The target was a bacterial helix-turn-helix domain protein.

Target sequence: MKAARLETSPRLQRVLDYLSDGREHSTLDIVVGASVCAVNSCIAELRANGYHITCRREGDVWLYRLVARAEAA

Starting nanobody (VHH), numbered sequentially along the chain: QVQLQESGGGLVQAGGSLRLSCATSTHLSNLRAVAWFRQAPGKEREFVAVLRLLIDRPDYANSVKNRFTISRDNAKNTVYLQMNSLKPEDTAVYYCAASKGVVLYPRPEEFDNWGQGTQVTVSS

Here is the predicted structure of the unmutated complex.
């Protein structure tokens, strides 16, 4: 299945808005802050919609960050 | 199309508090973000606070963090800026702005609709 379109996916919109502060957020932060369950899927779908999201590991947690370059300009 | 009306500005002594209101002509559920900006004489309009409405998440400029609080009242279609511990450098015209789309970086060009502004003056 192809990634859901951002404009018709409330869960993708919530995740995008949560990451829009440009800071790093853990998987749990995103679950709680954006009210979603499948964070990895949401990140993959946002990437497919053209958003640049980095991921790094700190200890046993994964940290995601929306890079400023994601906007079309 | 969306009309925004600021109120609550005025003159206040340093250390004092004010609450600004931004009444919107639409339900807040129709908006994605509401923000406050301010402009002091001779300066560019600067970001103060934003409320991302889908996730009810506030964010603040470093200069106002822990002193200002953005909040909303859905029943009144109104967003508030509670300003505490005011300083003379907070003196500016405060503008409310709204967007129906995602706001990645709260810059003035990210917002579709603007109020006329309300003057806040903090005397020493």
């Amino acid at each position: 299945m192809k990634a859901a379109r951002l404009e018709t996916s409330p869960r993708l919109q919530r995740v995008l808005d949560y990451l829009s502060d440009g800071r790093e957020h853990s998987t749990l932060d995103i679950v709680v802050g954006a009210s979603v369950c499948a964070v990895n899927s949401c990140i993959a779908e946002l990437r497919a919609n053209g958003y640049h999201i980095t991921c790094r590991r700190e200890g046993d947690v994964w940290l995601y960050r929306l890079v400023a370059r994601a906007e079309a300009a | 199309q969306v009309q925004l009306q600021e109120s609550g500005g005025g003159l206040v002594q340093a250390g004092g508090s004010l609450r600004l209101s931004c009444a919107t002509s639409t339900h807040l559920s129709n908006l994605r973000a509401v923000a406050w900006f301010r402009q002091a004489p001779g300066k560019e309009r600067e970001f103060v606070a934003v409320l991302r409405l889908l996730i009810d998440r506030p964010d603040y400029a470093n200069s106002v963090k822990n002193r200002f609080t953005i909040s909303r009242d859905n029943a009144k279609n109104t967003v508030y800026l509670q300003m505490n511990s005011l300083k003379p450098e907070d003196t500016a015209v405060y503008y409310c702005a709204a967007s129906k789309g995602v706001v990645l970086y709260p810059r003035p060009e990210e917002f579709d609709n603007w109020g006329q502004g309300t003057q806040v003056t903090v005397s020493s």

All structures and binding effects described here were computed rather than measured, and however plausible, they remain predictions.

The first variant carried R32K in CDR1 and R57N in CDR2, and was predicted to bind less readily than the starting design, which remained the template. Binder R32 had packed against target Q13 and D17, forming a salt bridge with D17. Binder R57 had rested on target Y18, hydrogen-bonded to its backbone and paired with D21. The variant had no reliable pose. Lysine keeps a positive charge and asparagine does not, but the effects of the two substitutions could not be separated.

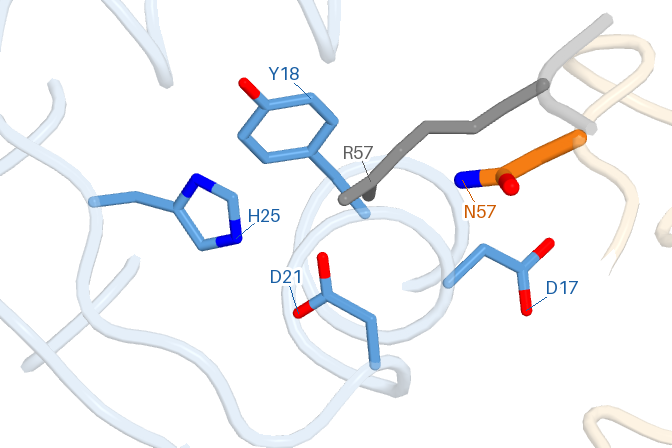
R57N beside target D17, Y18, D21 and H25, with the old side chain gray, the new one orange and target residues blue. Only one of the repeated predictions is pictured each time, with dashes for its possible hydrogen bonds; only those that persist from model to model count as bonds in the text.

With R32Q and the CDR3 substitution V102L in place, the binder appeared in the model to underperform the template. Glutamine removed the charge facing target D17, while leucine enlarged a side chain that had touched target L16. The placement of the binder was uncertain, and either substitution could have contributed.

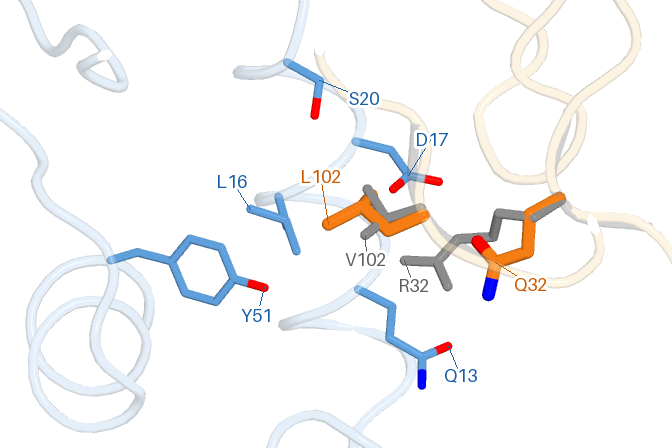
V102L and R32Q, laid onto the earlier pose, near target Q13, L16, D17 and S20.

For R107S in CDR3, predicted affinity came back about level, and the template was kept. Neither arginine nor serine held a consistent contact with the target, which suggested that this position contributed little.

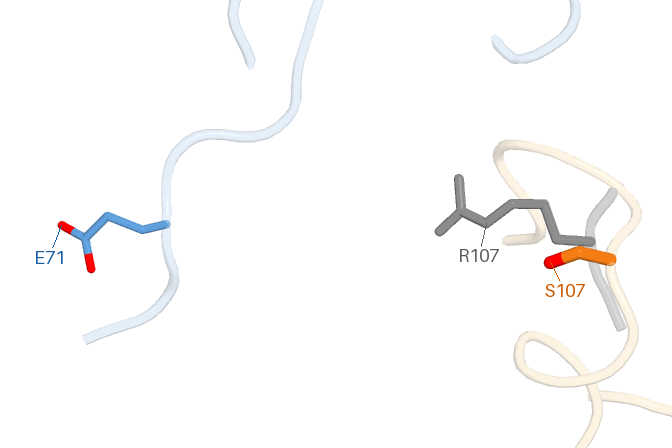
R107S shown with target E71.

R57F was expected to come out behind the template. Phenylalanine might in principle stack on target Y18, but it can offer neither a side-chain hydrogen bond to the Y18 backbone nor a salt bridge to D21. No dependable pose emerged, and the polar end of the arginine seemed to have mattered.

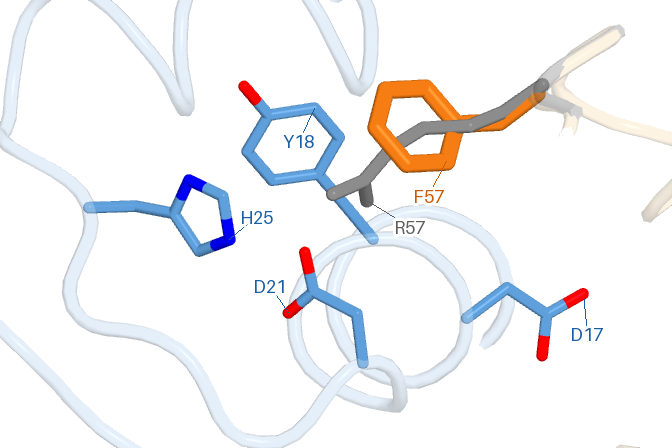
R57F, laid onto the earlier pose, near target D17, Y18, D21 and H25.

There was reason to expect weaker binding from R32N. Asparagine is neutral and much shorter than arginine, so it could not keep the salt bridge to target D17 and probably reached Q13 poorly. Its actual contacts could not be modelled with confidence.

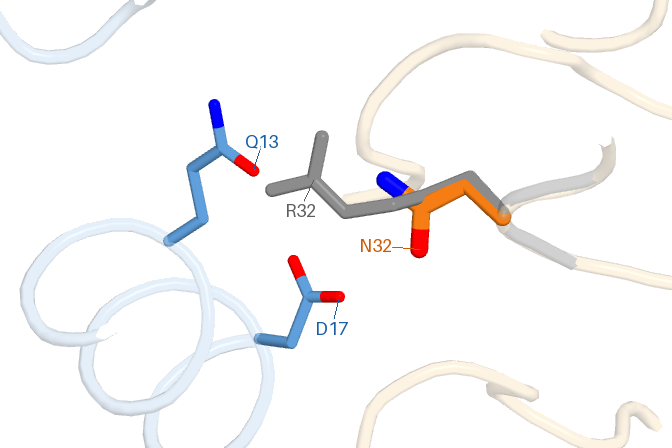
R32N, laid onto the earlier pose, near target Q13 and D17.

The variant carrying R32Q alone was predicted to bind less readily than the template, again without a settled pose. This showed that the glutamine was enough to cause a computed loss without V102L. Its extra length over asparagine did not restore the prediction, pointing to the charge opposite target D17 as a likely requirement.

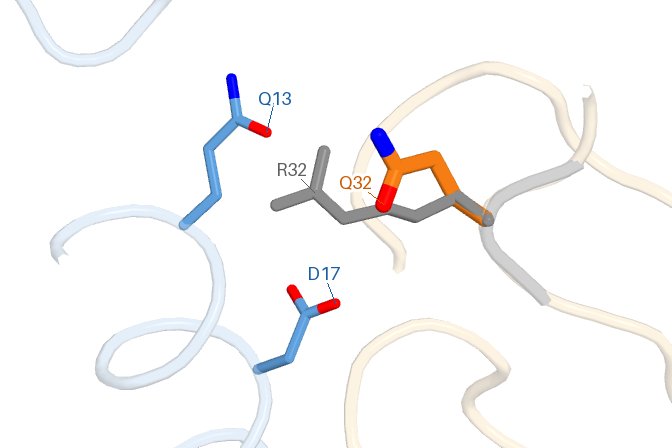
R32Q, laid onto the earlier pose, near target Q13 and D17.

With Y105M in CDR3, the binder appeared to match the template in predicted binding, and the substitution was not retained. The tyrosine had only grazed target L66 and V67, so there may have been little to lose, although the variant's pose was too uncertain to show what methionine did.

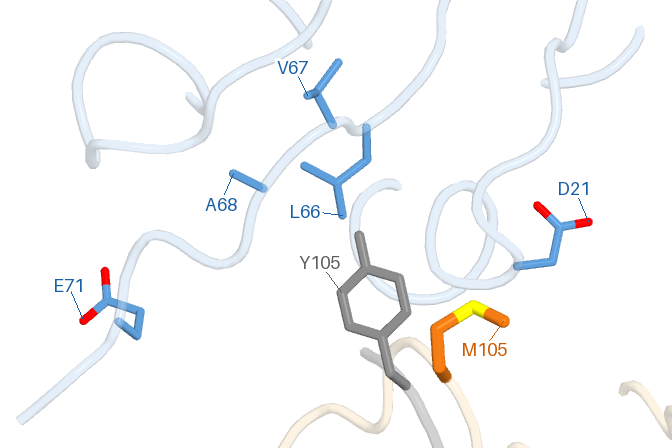
Y105M near target D21, L66, V67 and A68.

The affinity prediction for R52N in CDR2 went down. Binder R52 had lain against D17 and S20 on the target helix. A short, neutral asparagine would probably cover less of that surface and lose any attraction to the nearby acidic residues, though no trustworthy pose was available to confirm this.

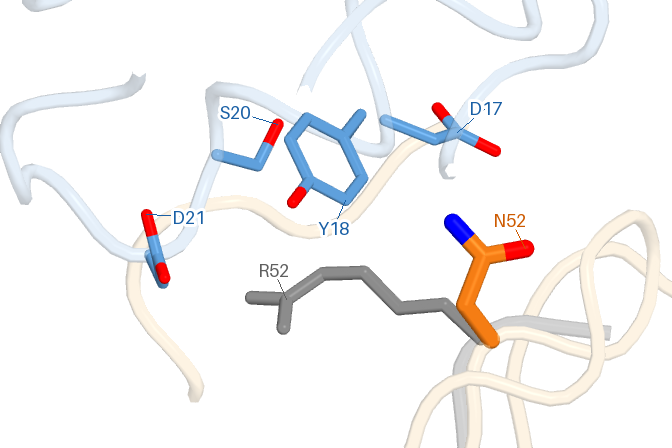
R52N, laid onto the earlier pose, near target D17, Y18, S20 and D21.

Y105L was expected to finish level with the template, which stayed unchanged. As with methionine, the pose was unresolved. Exchanging one bulky side chain for another seemed to do little for the marginal contact with target L66 and V67.

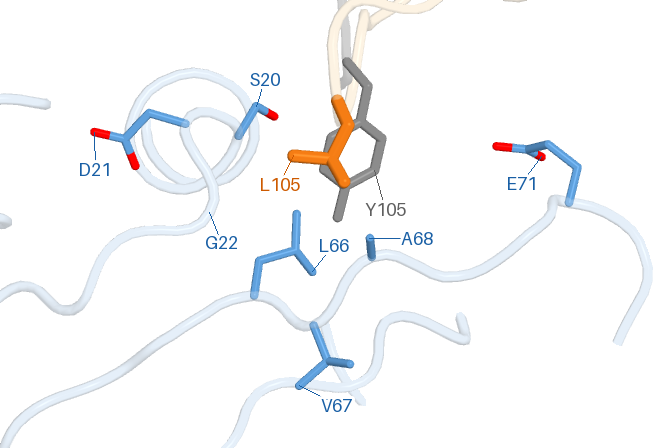
Y105L near target S20, D21, L66 and V67.

The pairing of L54Q in CDR2 with R107K gave reason to expect weaker binding. Binder L54 had packed on target Q13, whereas R107 had no stable partner and had already tolerated serine. That made the polar replacement of leucine the likelier cause, but it was not isolated and the variant could not be placed reliably.

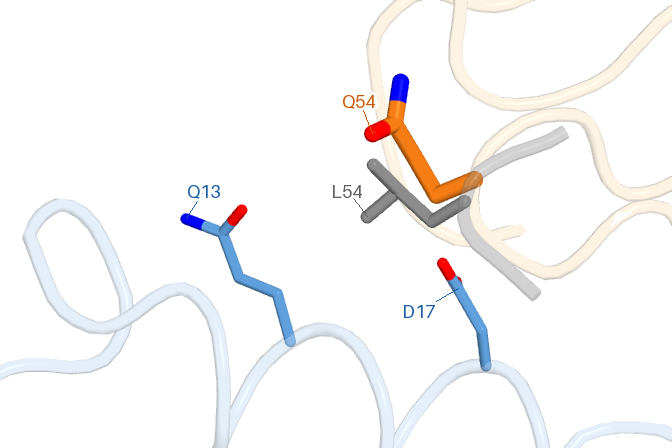
L54Q near target Q13 and D17.

Carrying R52Q and R107K, the binder was predicted to engage the target less readily. The pose was again doubtful. R107K could not be cleared of a role, but the result echoed R52N and suggested that a neutral amide was a poor stand-in for arginine over target D17 and S20.

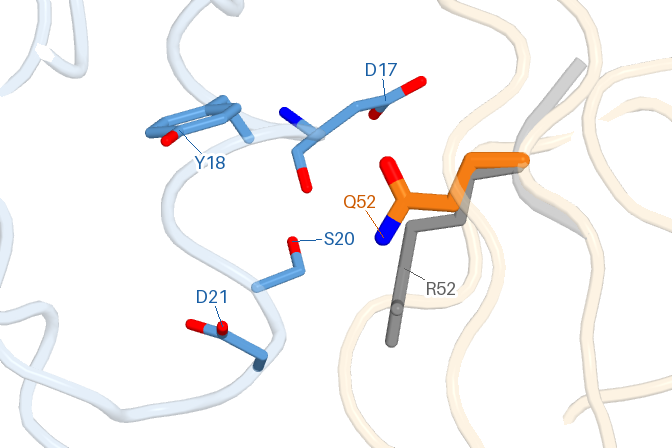
R52Q, laid onto the earlier pose, near target D17, Y18, S20 and D21.

With R32S and the CDR3 substitution V103I, the modelled binder fell short of the template and had no well-defined pose. Binder V103 had only brushed target S20, while serine at position 32 gave up both the charge and the reach needed for target D17. The loss fitted the other R32 variants, though the part played by isoleucine was unknown.

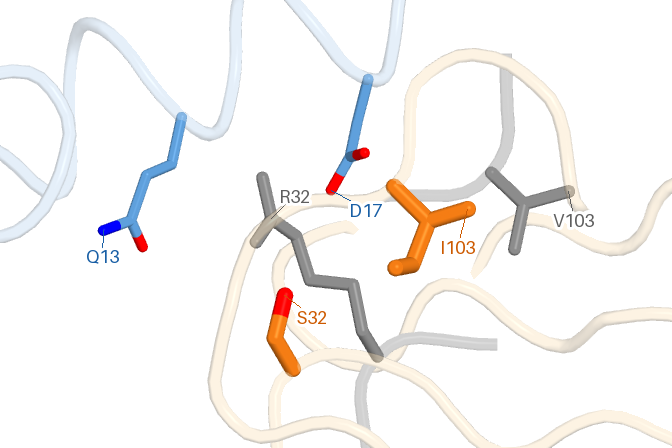
R32S and V103I, shown with target Q13 and D17.

For I55V in CDR2 together with L104W in CDR3, predicted affinity went up, and this variant became the template. Binder V55 kept the isoleucine's contacts with target R14, D17 and Y18. Binder L104 had touched only target L66, but the broad tryptophan ring spread across S20, L66, V67, A68 and R69. That wider packing plausibly outweighed the loss of the hydrogen bond from binder R57 to the target Y18 backbone, although neither substitution was tried alone.

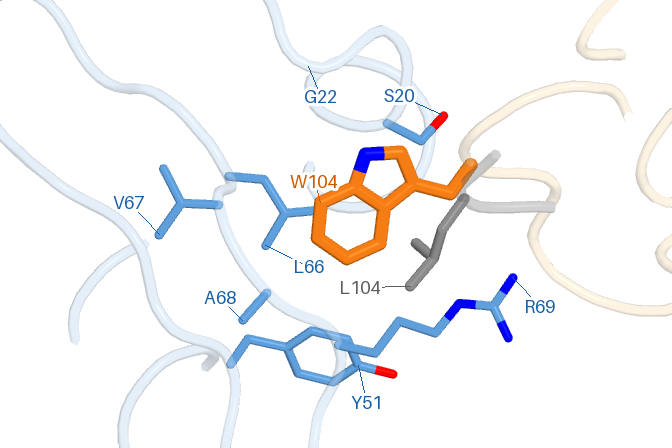
L104W among target S20, L66, V67, A68 and R69.

Y105G was expected to come out far ahead of the template, and was carried forward. The tyrosine had no lasting contact in this background, whereas glycine formed a backbone-to-backbone hydrogen bond with target S20. Binder R52 also gained a hydrogen bond to the S20 backbone and packed on D21. Having no side chain probably let the loop approach or bend in a way that tyrosine, methionine and leucine did not.

The rest of the interface shifted too. Binder R32 lost its packing on target D17 while keeping the salt bridge, and binder V55 left target Y18. One like-charge approach disappeared, between binder K65 and target R23, and another appeared, between binder D59 and target D21.

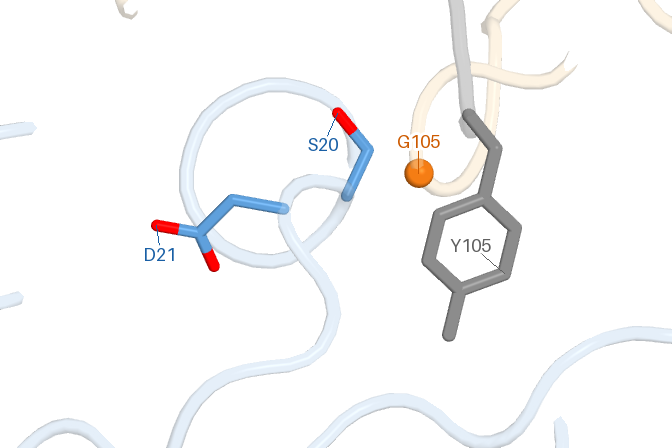
Y105G beside target S20 and D21.

There was reason to expect much weaker binding from V102P combined with G105S, so the template stood. Proline still touched target L16 but lost the valine's contact with D17, and serine did not keep the backbone bond to S20. Binder R52 lost a hydrogen bond to S20 and its packing on D21, while binder V55 settled onto target D17 and Y18. Much of the previous rearrangement was thus undone. Even a small side chain at 105 may have been too much, but the rigid proline could also have distorted the loop.

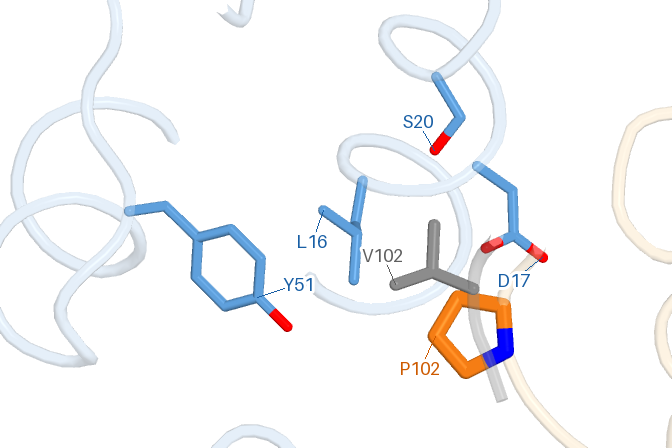
V102P near target L16, D17, S20 and Y51.

The W104Y variant was predicted to bind about as well as the template, and tryptophan was retained. Both residues packed on target S20, G22, L66, V67 and A68 and hydrogen-bonded to the L66 backbone, although binder R32 lost its packing on Q13 in the variant. The site appeared to accept either large aromatic ring bearing a hydrogen-bond donor.

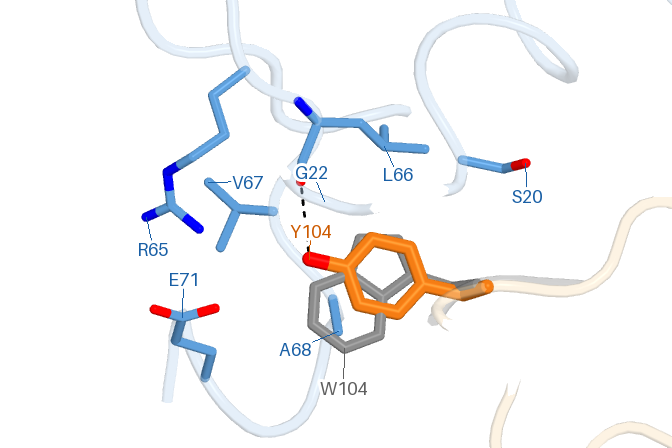
W104Y among target S20, G22, L66, V67 and A68.

With R32H in place, the binder was computed to underperform the template by a wide margin, and no convincing pose remained. Histidine is shorter than arginine and mostly uncharged at neutral pH, so it probably could not sustain the salt bridge to target D17 or the packing on Q13. The improved CDR3 had evidently not made R32 dispensable.

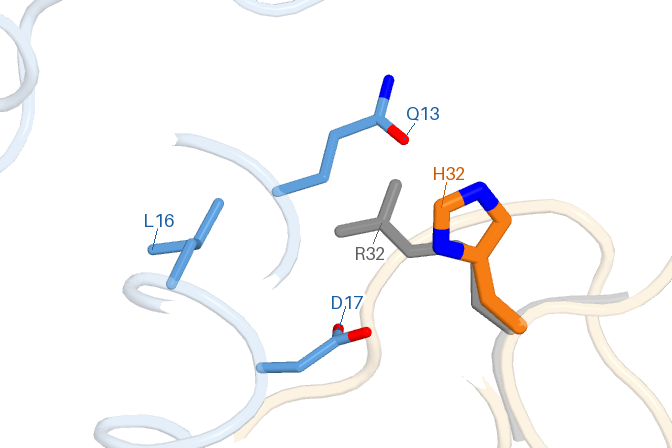
R32H near target Q13, L16 and D17.

The affinity prediction for R57K with V102M rose, and both substitutions entered the template. Binder K57 preserved the packing on target Y18 and the salt bridge to D21, without the arginine's close approach to the positive target R23. Flexible M102 kept the valine's contacts with target L16 and D17 and extended to S20. Reduced repulsion, added packing or both could have explained the gain.

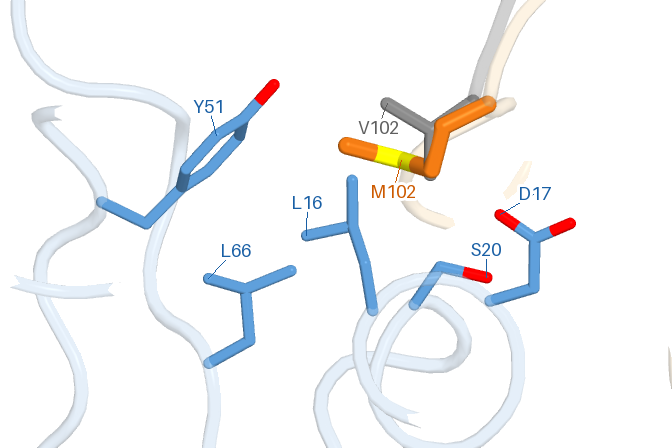
V102M near target L16, D17, S20, Y51 and L66.

L54V with D59R, both in CDR2, was expected to fall far behind the template, and was not kept. Valine shortened the side chain that had packed on target Q13. Binder D59 had sat close to the like-charged target D21 but also formed a salt bridge with R23, so reversing its charge may have exchanged that bridge for a repulsion. Without a reliable pose or separate variants, the cause remained open.

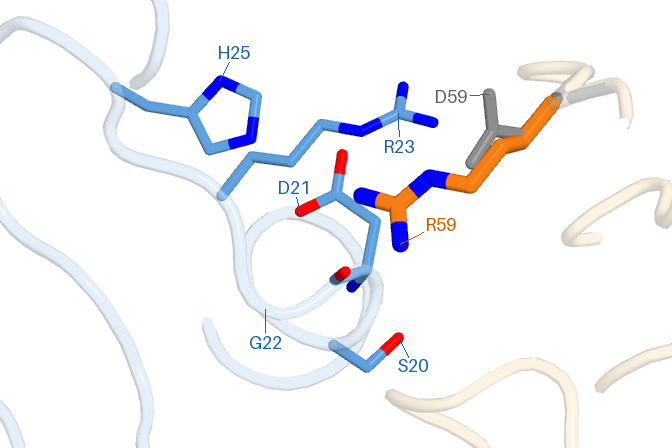
D59R, laid onto the earlier pose, near target S20, D21, R23 and H25.

The best design overall carried I55V, R57K, V102M, L104W and Y105G. It had a confidently modelled interface and was predicted to bind far better than the starting nanobody.

Final sequence: QVQLQESGGGLVQAGGSLRLSCATSTHLSNLRAVAWFRQAPGKEREFVAVLRLLVDKPDYANSVKNRFTISRDNAKNTVYLQMNSLKPEDTAVYYCAASKGMVWGPRPEEFDNWGQGTQVTVSS

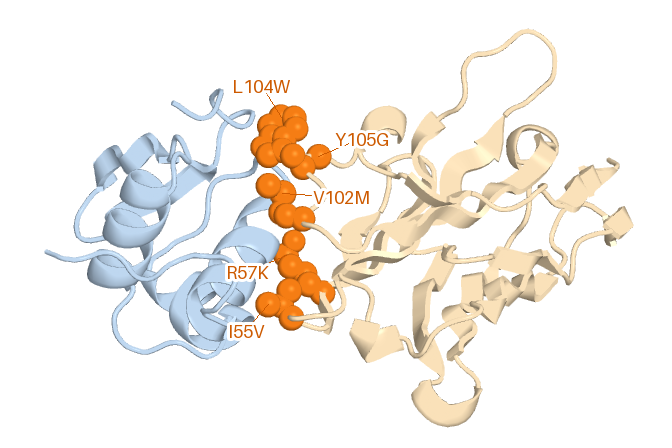
The whole final complex, with the target pale blue, the binder pale orange and side chains that differ from the start as orange spheres.

The predictions favored long, positive binder side chains along the target's acidic helix and the loop after it: R32 against D17, R52 over S20 and D21, and lysine or arginine at 57 against Y18 and D21. Around these, the best design placed nonpolar L54 on target Q13, V55 on R14 and A34, and M102 across L16, D17 and S20. Binder D59 paired with target R23, although it remained near D21 and binder K65 again lay close to R23.

In CDR3, the predictions favored tryptophan or tyrosine at 104, covering target S20, G22 and L66 to A68, followed by glycine at 105, whose backbone bonded to S20. Position 107 seemed to matter little. They argued against neutral replacements at 32, 52 and 57, and against bulk at 105. Proline at 102, serine at 105, glutamine or valine at 54 and arginine at 59 also looked unpromising, though each was seen only alongside another substitution.